Designing a nanobody against Tolumonas tRNA 2-thiouridine synthesizing protein B

A tyrosine set in a helix, with a methionine and several valines for neighbours, marks the site on the target, tRNA 2-thiouridine synthesizing protein B from Tolumonas. The binder is a nanobody (VHH) of 116 residues. All structures and binding effects described here are predicted by computation, and none is measured.

Target sequence: MLHVISSSPFAQTTLQNCLEFMQSDDQLVLVQDAVIATAVDKWSSILGNREVYVLHEDLQARALKAKVGKIITMEGYVDLVVTYGSPLCW

Starting binder: EVQLVESGGGLVQAGGSLRLSCAASGSISSYRAMGWYRQAPGKQRVVVASITSSGYTSYSNSVKGRFTISRDNAKNTVYLQMNSLKPEDTAVYYCWLISRSFTFYWGQGTQVTVSS

Modelled complex:
């Protein structure tokens, strides 16, 4: 299953809730304000070696550099949806 | 809710051209991206072309220089101009749209058949 998180983990608990809900072969995409989780020490540690995708344009718009995760474009997001099906958006 | 309607598919000889259209209907004031993917019988689905709401286009290597994606934002419509068609372009072509909330929509598909 594909999961999409858009809210900052500092503003809402949705990323934390999603990580508790996910199964080991689920895929995680961070967009909009959620991209900050790849760029700060607390959340990069929590995400660790988990395969996490992060949208390039949202990092760029916020002047953030990801410390973890695989940076994808909008085309990369489409590839994930075509592969894993319609996402659960938190 | 958004619905996508593809048109313009058909049978064409190798070297020929087709123009696909995809109209988005429903209550959608903006989108993040639209595009096309295709699936040939027994093959994996592959993204063919995309266009973002800002106008940035992207193409798979197999179609670069032959296919052109364009859009009419006033009509929420995207087009795929397919030139220099080859038998390996034979597939069902699906239009897709990504909403502002990252919800993914796709249509019923349109068959493109390229004969040698």
């Amino acid at each position: 299953m594909l999961h999409v998180i858009s809210s900052s983990p500092f503003a809402q608990t949705t990323l934390q809730n999603c990580l508790e809900f996910m199964q080991s072969d689920d895929q995680l995409v961070l967009v909009q304000d959620a991209v900050i989780a790849t760029a700060v020490d607390k959340w990069s540690s929590i995400l660790g070696n988990r395969e996490v995708y992060v949208l390039h344009e949202d990092l760029q718009a916020r002047a953030l550099k990801a410390k973890v995760g695989k940076i994808i474009t909008m085309e990369g997001y489409v590839d994930l949806v075509v592969t894993y099906g319609s996402p659960l958006c938190w | 809710e958004v619905q996508l309607v593809e048109s313009g598919g058909g049978l064409v000889q190798a070297g020929g051209s087709l123009r696909l259209s995809c109209a988005a209907s429903g209550s959608i004031s903006s989108y993040r991206a639209m595009g096309w993917y295709r699936q040939a019988p027994g093959k994996q689905r592959v993204v063919v072309a995309s266009i973002t709401s800002s106008g940035y286009t992207s193409y798979s290597n197999s179609v670069k220089g032959r296919f052109t994606i364009s859009r009419d934002n006033a009509k929420n419509t995207v087009y795929l101009q397919m030139n220099s068609l080859k038998p390996e372009d034979t597939a069902v072509y699906y239009c897709w749209l990504i909403s502002r909330s990252f919800t993914f929509y796709w249509g019923q598909g349109t068959q493109v058949t390229v004969s040698s």

Numbering runs sequentially along each chain and follows no antibody scheme. The tyrosine is target Y77, and at the outset the binder's CDR3 loop lies against it, while framework residues Y37, R45 and V47 meet target V78 or V82. Each step is made on the baseline, meaning the best design so far, and is compared with it.

Step 1. Binder S58 in CDR2 hydrogen-bonds to target E75, and I98 in CDR3 rests against target M74, Y77 and V78. Does the S58G and I98A variant weaken or strengthen the association? Prediction: It weakens it greatly, and the baseline stands. No reliable bound arrangement emerges. Trimming away both a polar contact and nonpolar bulk may be responsible, but the two effects cannot be separated.

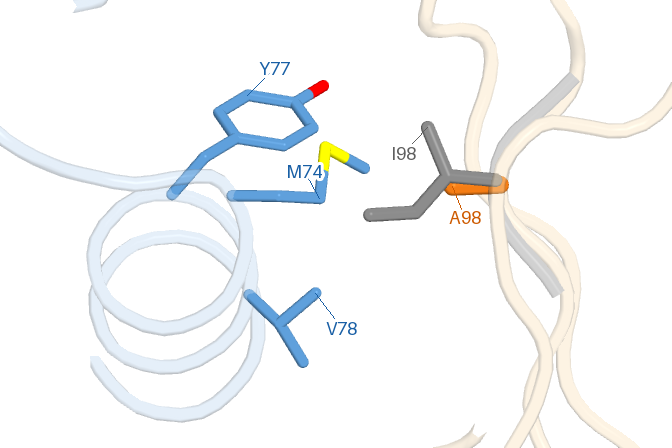
I98A beside target M74, Y77 and V78, with the old side chain gray, the new one orange and target residues blue. Here and below, any dashes link polar atoms that lie close in one sampled model; the text follows the consensus of the predictions, so the two can differ.

Step 2. Binder T103 in CDR3 has no steady partner on the target. Does T103M leave the binder binding better or worse than the baseline? Prediction: Neither; binding looks about equal, so threonine stays. The methionine reaches target C89, while binder S58 loses its hydrogen bond to target E75. The gain and the loss may cancel.

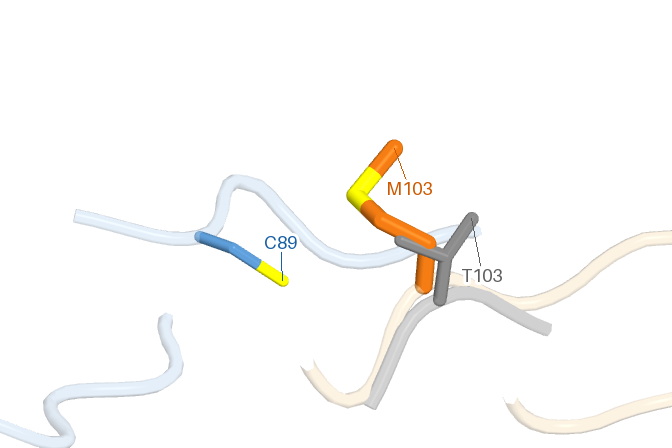
T103M with target C89.

Step 3. Binder F102 in CDR3 nestles among target V31, Q32, L55, M74 and Y77, with a backbone hydrogen bond to Y77, and I98 touches target M74, Y77 and V78. Would I98L with F102W make the binder better? Prediction: Probably not; it looks worse, and the pair is dropped. The tryptophan adds target V4 and a hydrogen bond to target Q32, but the leucine keeps only Y77. Leucine's different branching may fit poorly, though neither substitution is tested alone.

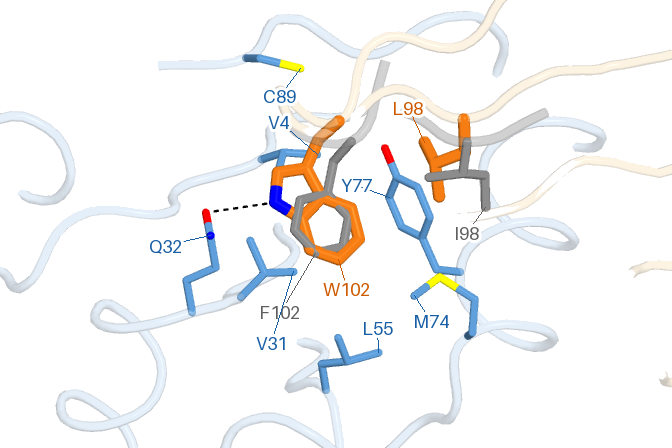
F102W and I98L among target V4, V31, Q32, L55, M74 and Y77.

Step 4. Binder F104 in CDR3 leans on target V81. Would F104Y count as an affinity-maturing substitution? Prediction: No, it erodes the expected affinity, and phenylalanine stays. The variant cannot be placed on the target with confidence. One possibility is that this valine-rich surface gives the added hydroxyl nothing to replace the water it must shed.

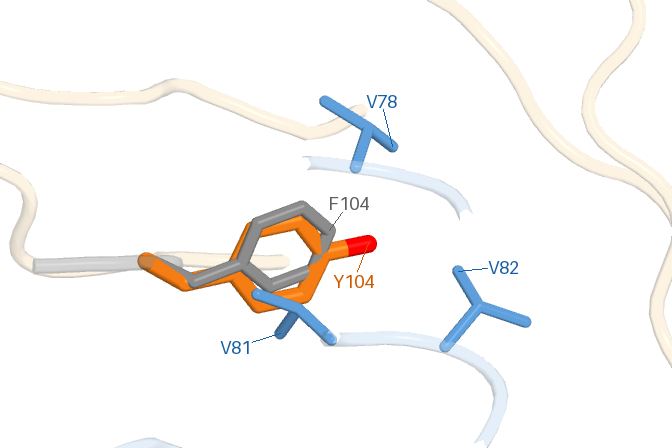
F104Y near target V78, V81 and V82.

Step 5. Binder R32 in CDR1 lies against target M74. After R32N, how well does the binder bind? Prediction: Probably about as well as before, so the baseline is unchanged. Asparagine touches the same methionine, which suggests that this contact needs neither arginine's length nor its charge.

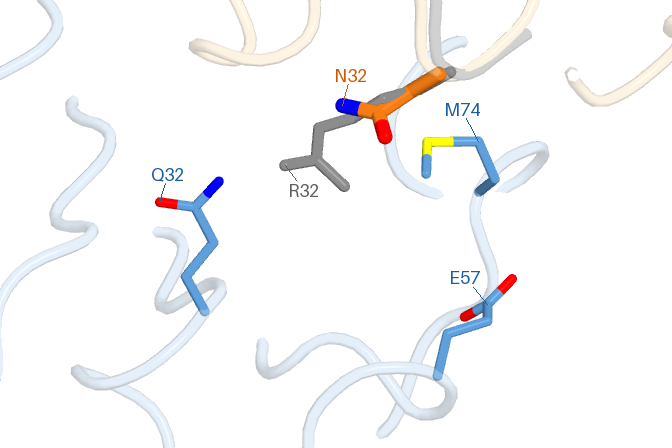
R32N with target Q32, E57 and M74.

Step 6. Binder F102 occupies the hollow lined by target V31, Q32, L55, M74 and Y77. Does the F102Y variant weaken or strengthen the association? Prediction: It weakens it and is set aside. The tyrosine keeps the backbone bond to target Y77, reaches target V4 and hydrogen-bonds to target D58, but leaves M74. Burying a hydroxyl beside a carboxylate may cost more in lost water contacts than the new bond returns.

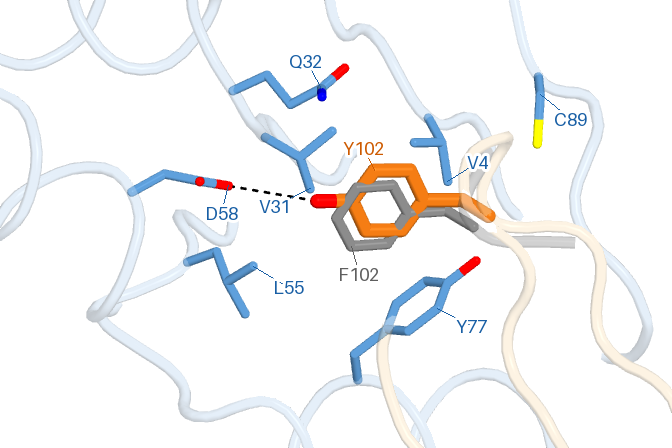
F102Y among target V4, V31, Q32, L55, D58 and Y77.

Step 7. Binder I98 sits against target M74, Y77 and V78. Does I98V leave binding better or worse than the baseline? Prediction: Better, and V98 is carried forward. The valine touches only target Y77, so the contacts alone do not explain the gain. It keeps isoleucine's branching next to the backbone with one carbon fewer, which may let the loop settle more easily against the helix.

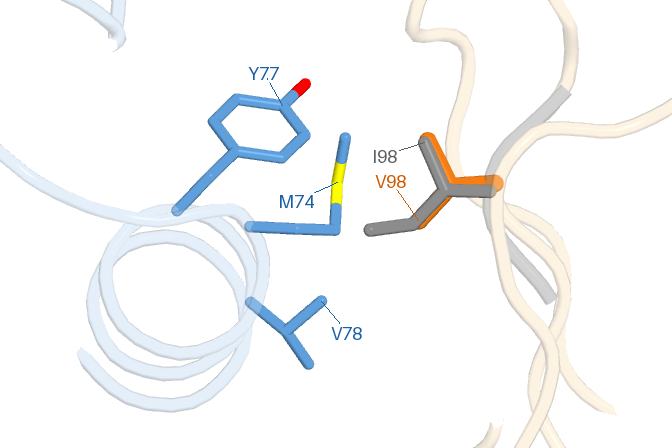
I98V beside target M74, Y77 and V78.

Step 8. In the new baseline, binder F102 still fills its hollow, and F104 touches target V78 and V81. Would F102W with F104Q make the binder better? Prediction: Probably not; it looks unchanged, and neither is kept. The binder shifts on the target. W102 gains target V4 but loses L55 and the backbone bond to Y77, while Q104 moves to target C89. Binder V47 trades target V78 for V81 and G85, binder S50 picks up V78, and binder Y37 and S58 lose their partners. The result seems to be a different fit of similar quality.

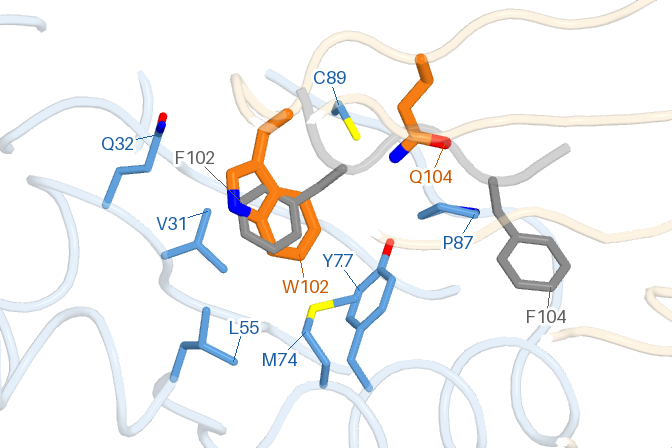
F102W and F104Q with target V31, Q32, L55, M74, Y77, P87 and C89.

Step 9. Binder T52 in CDR2 makes no lasting contact, while F102 lies in the hollow beside target Y77. Would T52Y with F102W be considered affinity-maturing? Prediction: Yes, modelled affinity improves, and both join the baseline. Y52 covers target M74 and E75 and hydrogen-bonds to E75. W102 reaches target V4, hydrogen-bonds to target Q32 and retains the backbone bond to Y77. Binder S50 replaces S58 as a partner of target E75, binder V47 moves from target V82 to E75, and binder V98 gains target M74. Both larger rings pair broad packing with a polar bond, a plausible source of the gain, though neither can take sole credit.

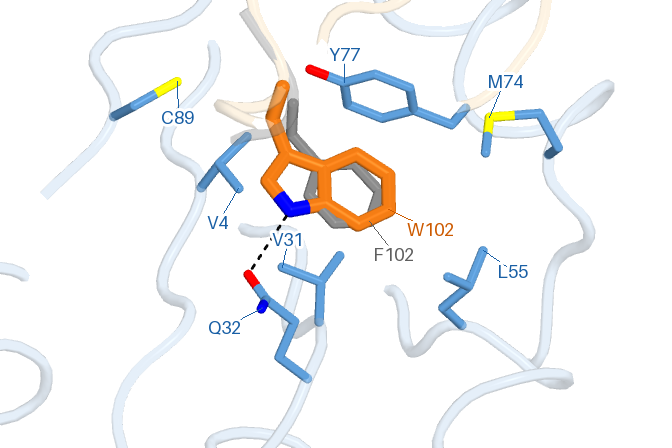
F102W among target V4, V31, Q32, L55, M74 and Y77.

Step 10. Binder W96, at the base of CDR3, presses on target V78. After W96L, how well does the binder bind? Prediction: Probably far less well than before, so tryptophan remains. No dependable complex is found. Leucine may be too small to reach the valine, or the broad indole ring may be needed to support the loop.

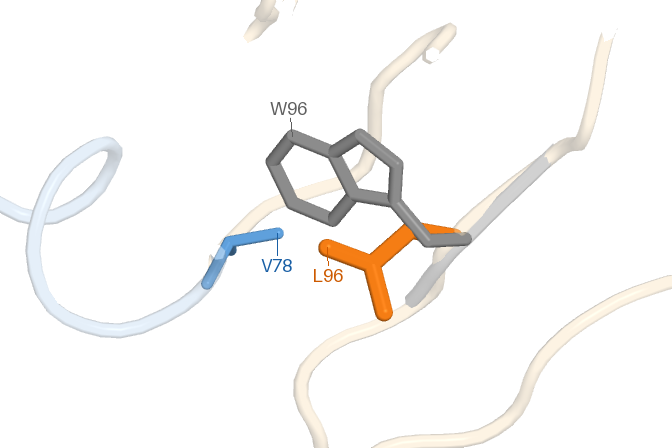
W96L near target V78, with the variant laid onto the earlier design's pose.

Step 11. Binder T103 still lacks a steady contact. On this baseline, does T103M weaken or strengthen the association? Prediction: It does neither and is not adopted. The methionine only grazes target P87 and C89, apparently too lightly to matter.

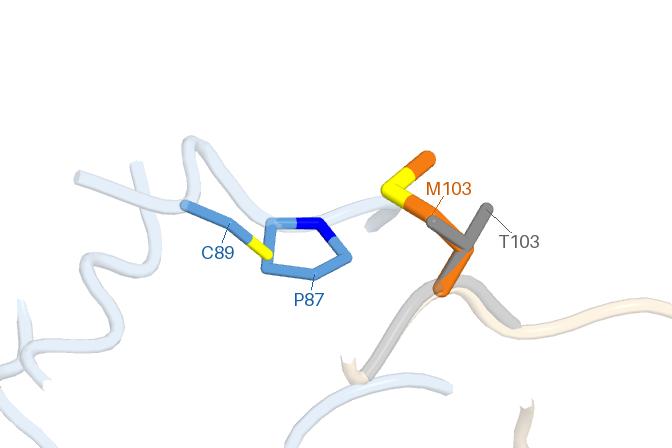
T103M near target P87 and C89.

Step 12. Binder W96 touches target V78, and V98 touches target M74 and Y77. Do W96Q and V98L leave binding better or worse than the baseline? Prediction: Much worse, and both are discarded. The bound arrangement is too uncertain to read contacts from. Either substitution could contribute, since earlier variants that remove W96 or carry L98 also fare poorly.

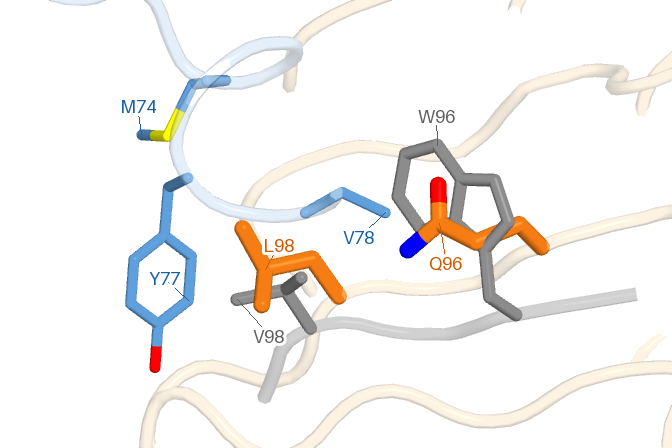
V98L and W96Q with target M74, Y77 and V78.

Step 13. Binder F104 now spans target V78, V81 and V82. Would F104Y make this binder better? Prediction: Probably not; it looks far worse, and the baseline holds. The tyrosine touches the same valines, and binder Y52 even gains target E57, so lost contacts do not explain the drop. As in step 4, a hydroxyl in nonpolar surroundings is a plausible cause.

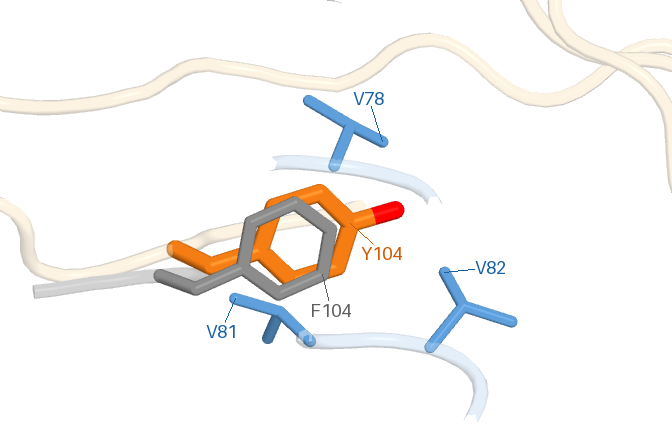
F104Y against target V78, V81 and V82.

Step 14. Binder A33 in CDR1 sits against target M74, and S101 in CDR3 just brushes target C89. Would A33K with S101A count as affinity-maturing? Prediction: No, computed affinity falls sharply, and the pair is rejected. The binder finds no convincing position on the target. A long, charged lysine may not fit where alanine meets the methionine, although S101A could share the blame.

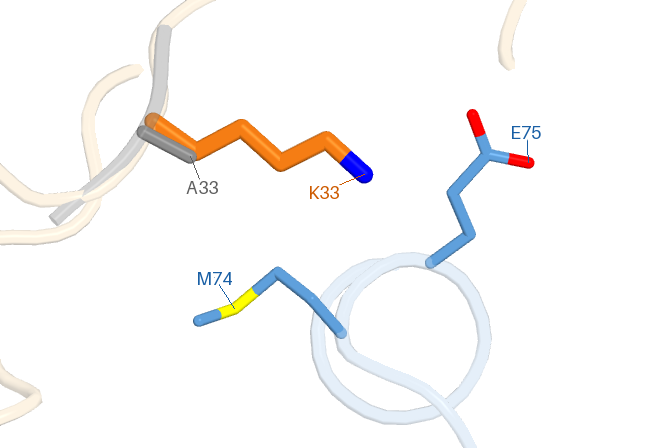
A33K beside target M74 and E75.

Step 15. Binder S58 lightly touches target E75, while W102 fills the hollow and bonds to target Q32 and Y77. After S58A and W102Y, how well does the binder bind? Prediction: Probably less well than before, so neither is retained. A58 rests on target E75, which binder V47 leaves. Y102 hydrogen-bonds to target D58 in place of Q32 and loses target V4 and M74. The echo of step 6 points toward the tyrosine, without ruling out a cost from S58A.

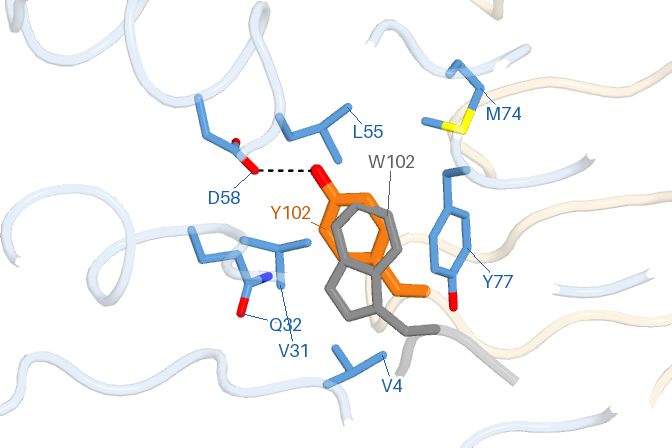
W102Y among target V4, V31, Q32, L55, D58, M74 and Y77.

Step 16. Binder Y56 and T57 in CDR2 have no consistent contact with the target. Does the Y56K and T57I variant weaken or strengthen the association? Prediction: It strengthens it and becomes the baseline. K56 forms a salt bridge with target E75, while I57 still has no steady partner. Binder W102 now packs against target Q32, and binder F104 gains a backbone hydrogen bond to target S86. Binder V47 returns from target E75 to V82, binder S50 releases E75, and binder R32 leaves target M74. Charge pairing is the likeliest benefit, though an indirect effect of I57 cannot be excluded.

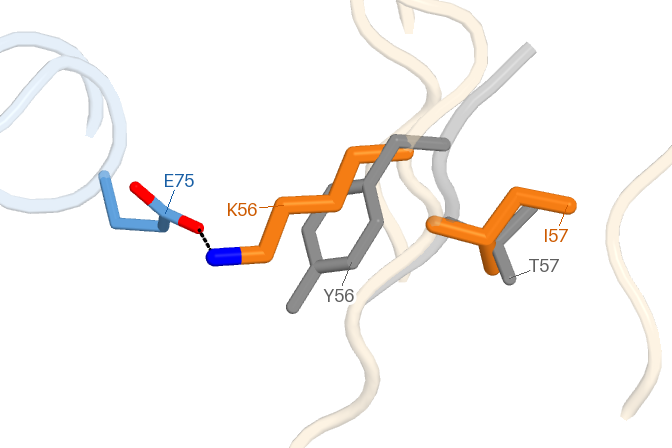
Y56K and T57I with target E75, the old binder laid onto the new pose.

Step 17. Binder S101 skims target C89, and F104 lies on target V81 and V82 with its backbone bond to target S86. Do S101R and F104H leave binding better or worse than the baseline? Prediction: Far worse, and neither is carried forward. R101 finds no steady partner. H104 hydrogen-bonds to target Y77 and touches Y77, V81 and P87, giving up V82 and S86. Binder V47 loses target V78, while binder S58 regains its bond to target E75. A smaller, more polar ring probably suits the valines poorly, but the arginine may also cost something.

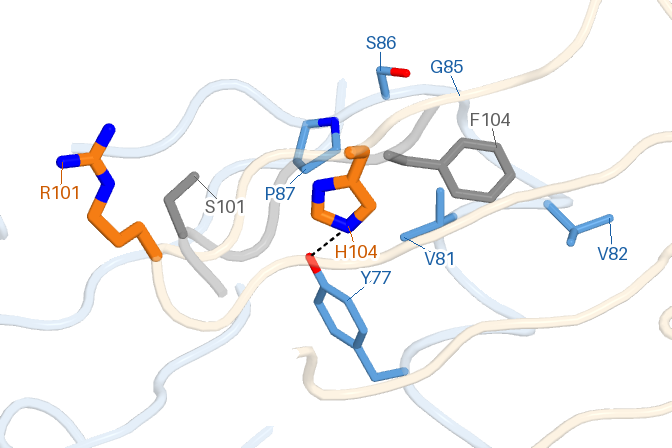
F104H and S101R with target Y77, V81, V82, G85, S86 and P87.

Step 18. Binder T103 now makes glancing contact with target C89. Would T103M make this binder better? Prediction: Probably, yes, and it is kept. The methionine settles against C89, a reasonable match between two sulfur-bearing, largely nonpolar side chains. The same contact brings no gain in step 2, so context appears to matter. The neighbouring backbone bond from binder F104 to target S86 may now hold the loop where methionine can help.

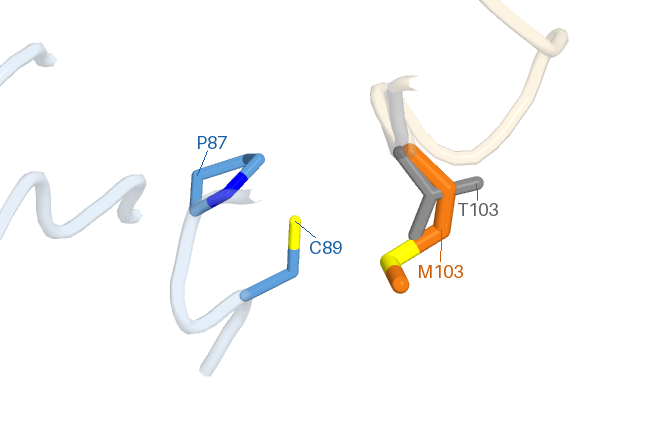
T103M beside target P87 and C89.

The best design overall is the one from step 18, which is predicted to bind far better than the start and has a confidently modelled interface. It carries T52Y, Y56K, T57I, I98V, F102W and T103M.

Final binder: EVQLVESGGGLVQAGGSLRLSCAASGSISSYRAMGWYRQAPGKQRVVVASIYSSGKISYSNSVKGRFTISRDNAKNTVYLQMNSLKPEDTAVYYCWLVSRSWMFYWGQGTQVTVSS

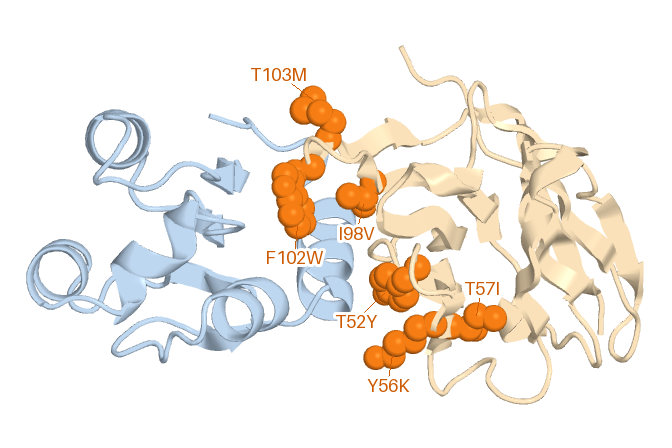
The whole final complex, with the target pale blue, the binder pale orange and the side chains that differ from the start as orange spheres.

What does this target want from a binder? The predictions favor a mostly nonpolar CDR3 laid along the helix that bears target Y77. That means tryptophan at binder position 96 against target V78, a compact valine at 98 against Y77, and phenylalanine at 104 over target V81, V82 and G85, with a backbone bond to S86. Binder position 102 calls for a large aromatic ring in the adjoining hollow: phenylalanine serves, and the best design uses tryptophan, which also hydrogen-bonds to target Q32. Framework residues Y37, R45 and V47 complete the cover around target V82.

Around this core, the predictions favor a CDR2 with tyrosine at 52 across target M74 and E75 and lysine at 56 paired with E75, although each arrives alongside another substitution. Methionine at binder position 103, against target C89, helps only once the other substitutions are in place, and position 32 accepts arginine or asparagine.

The predictions disfavor replacing binder W96 and placing tyrosine at 102 or 104. On the weaker evidence of paired substitutions, they also disfavor leucine or alanine at 98, lysine at 33 and histidine at 104. Within the nonpolar core, a new hydrogen bond is no assurance of better predicted binding.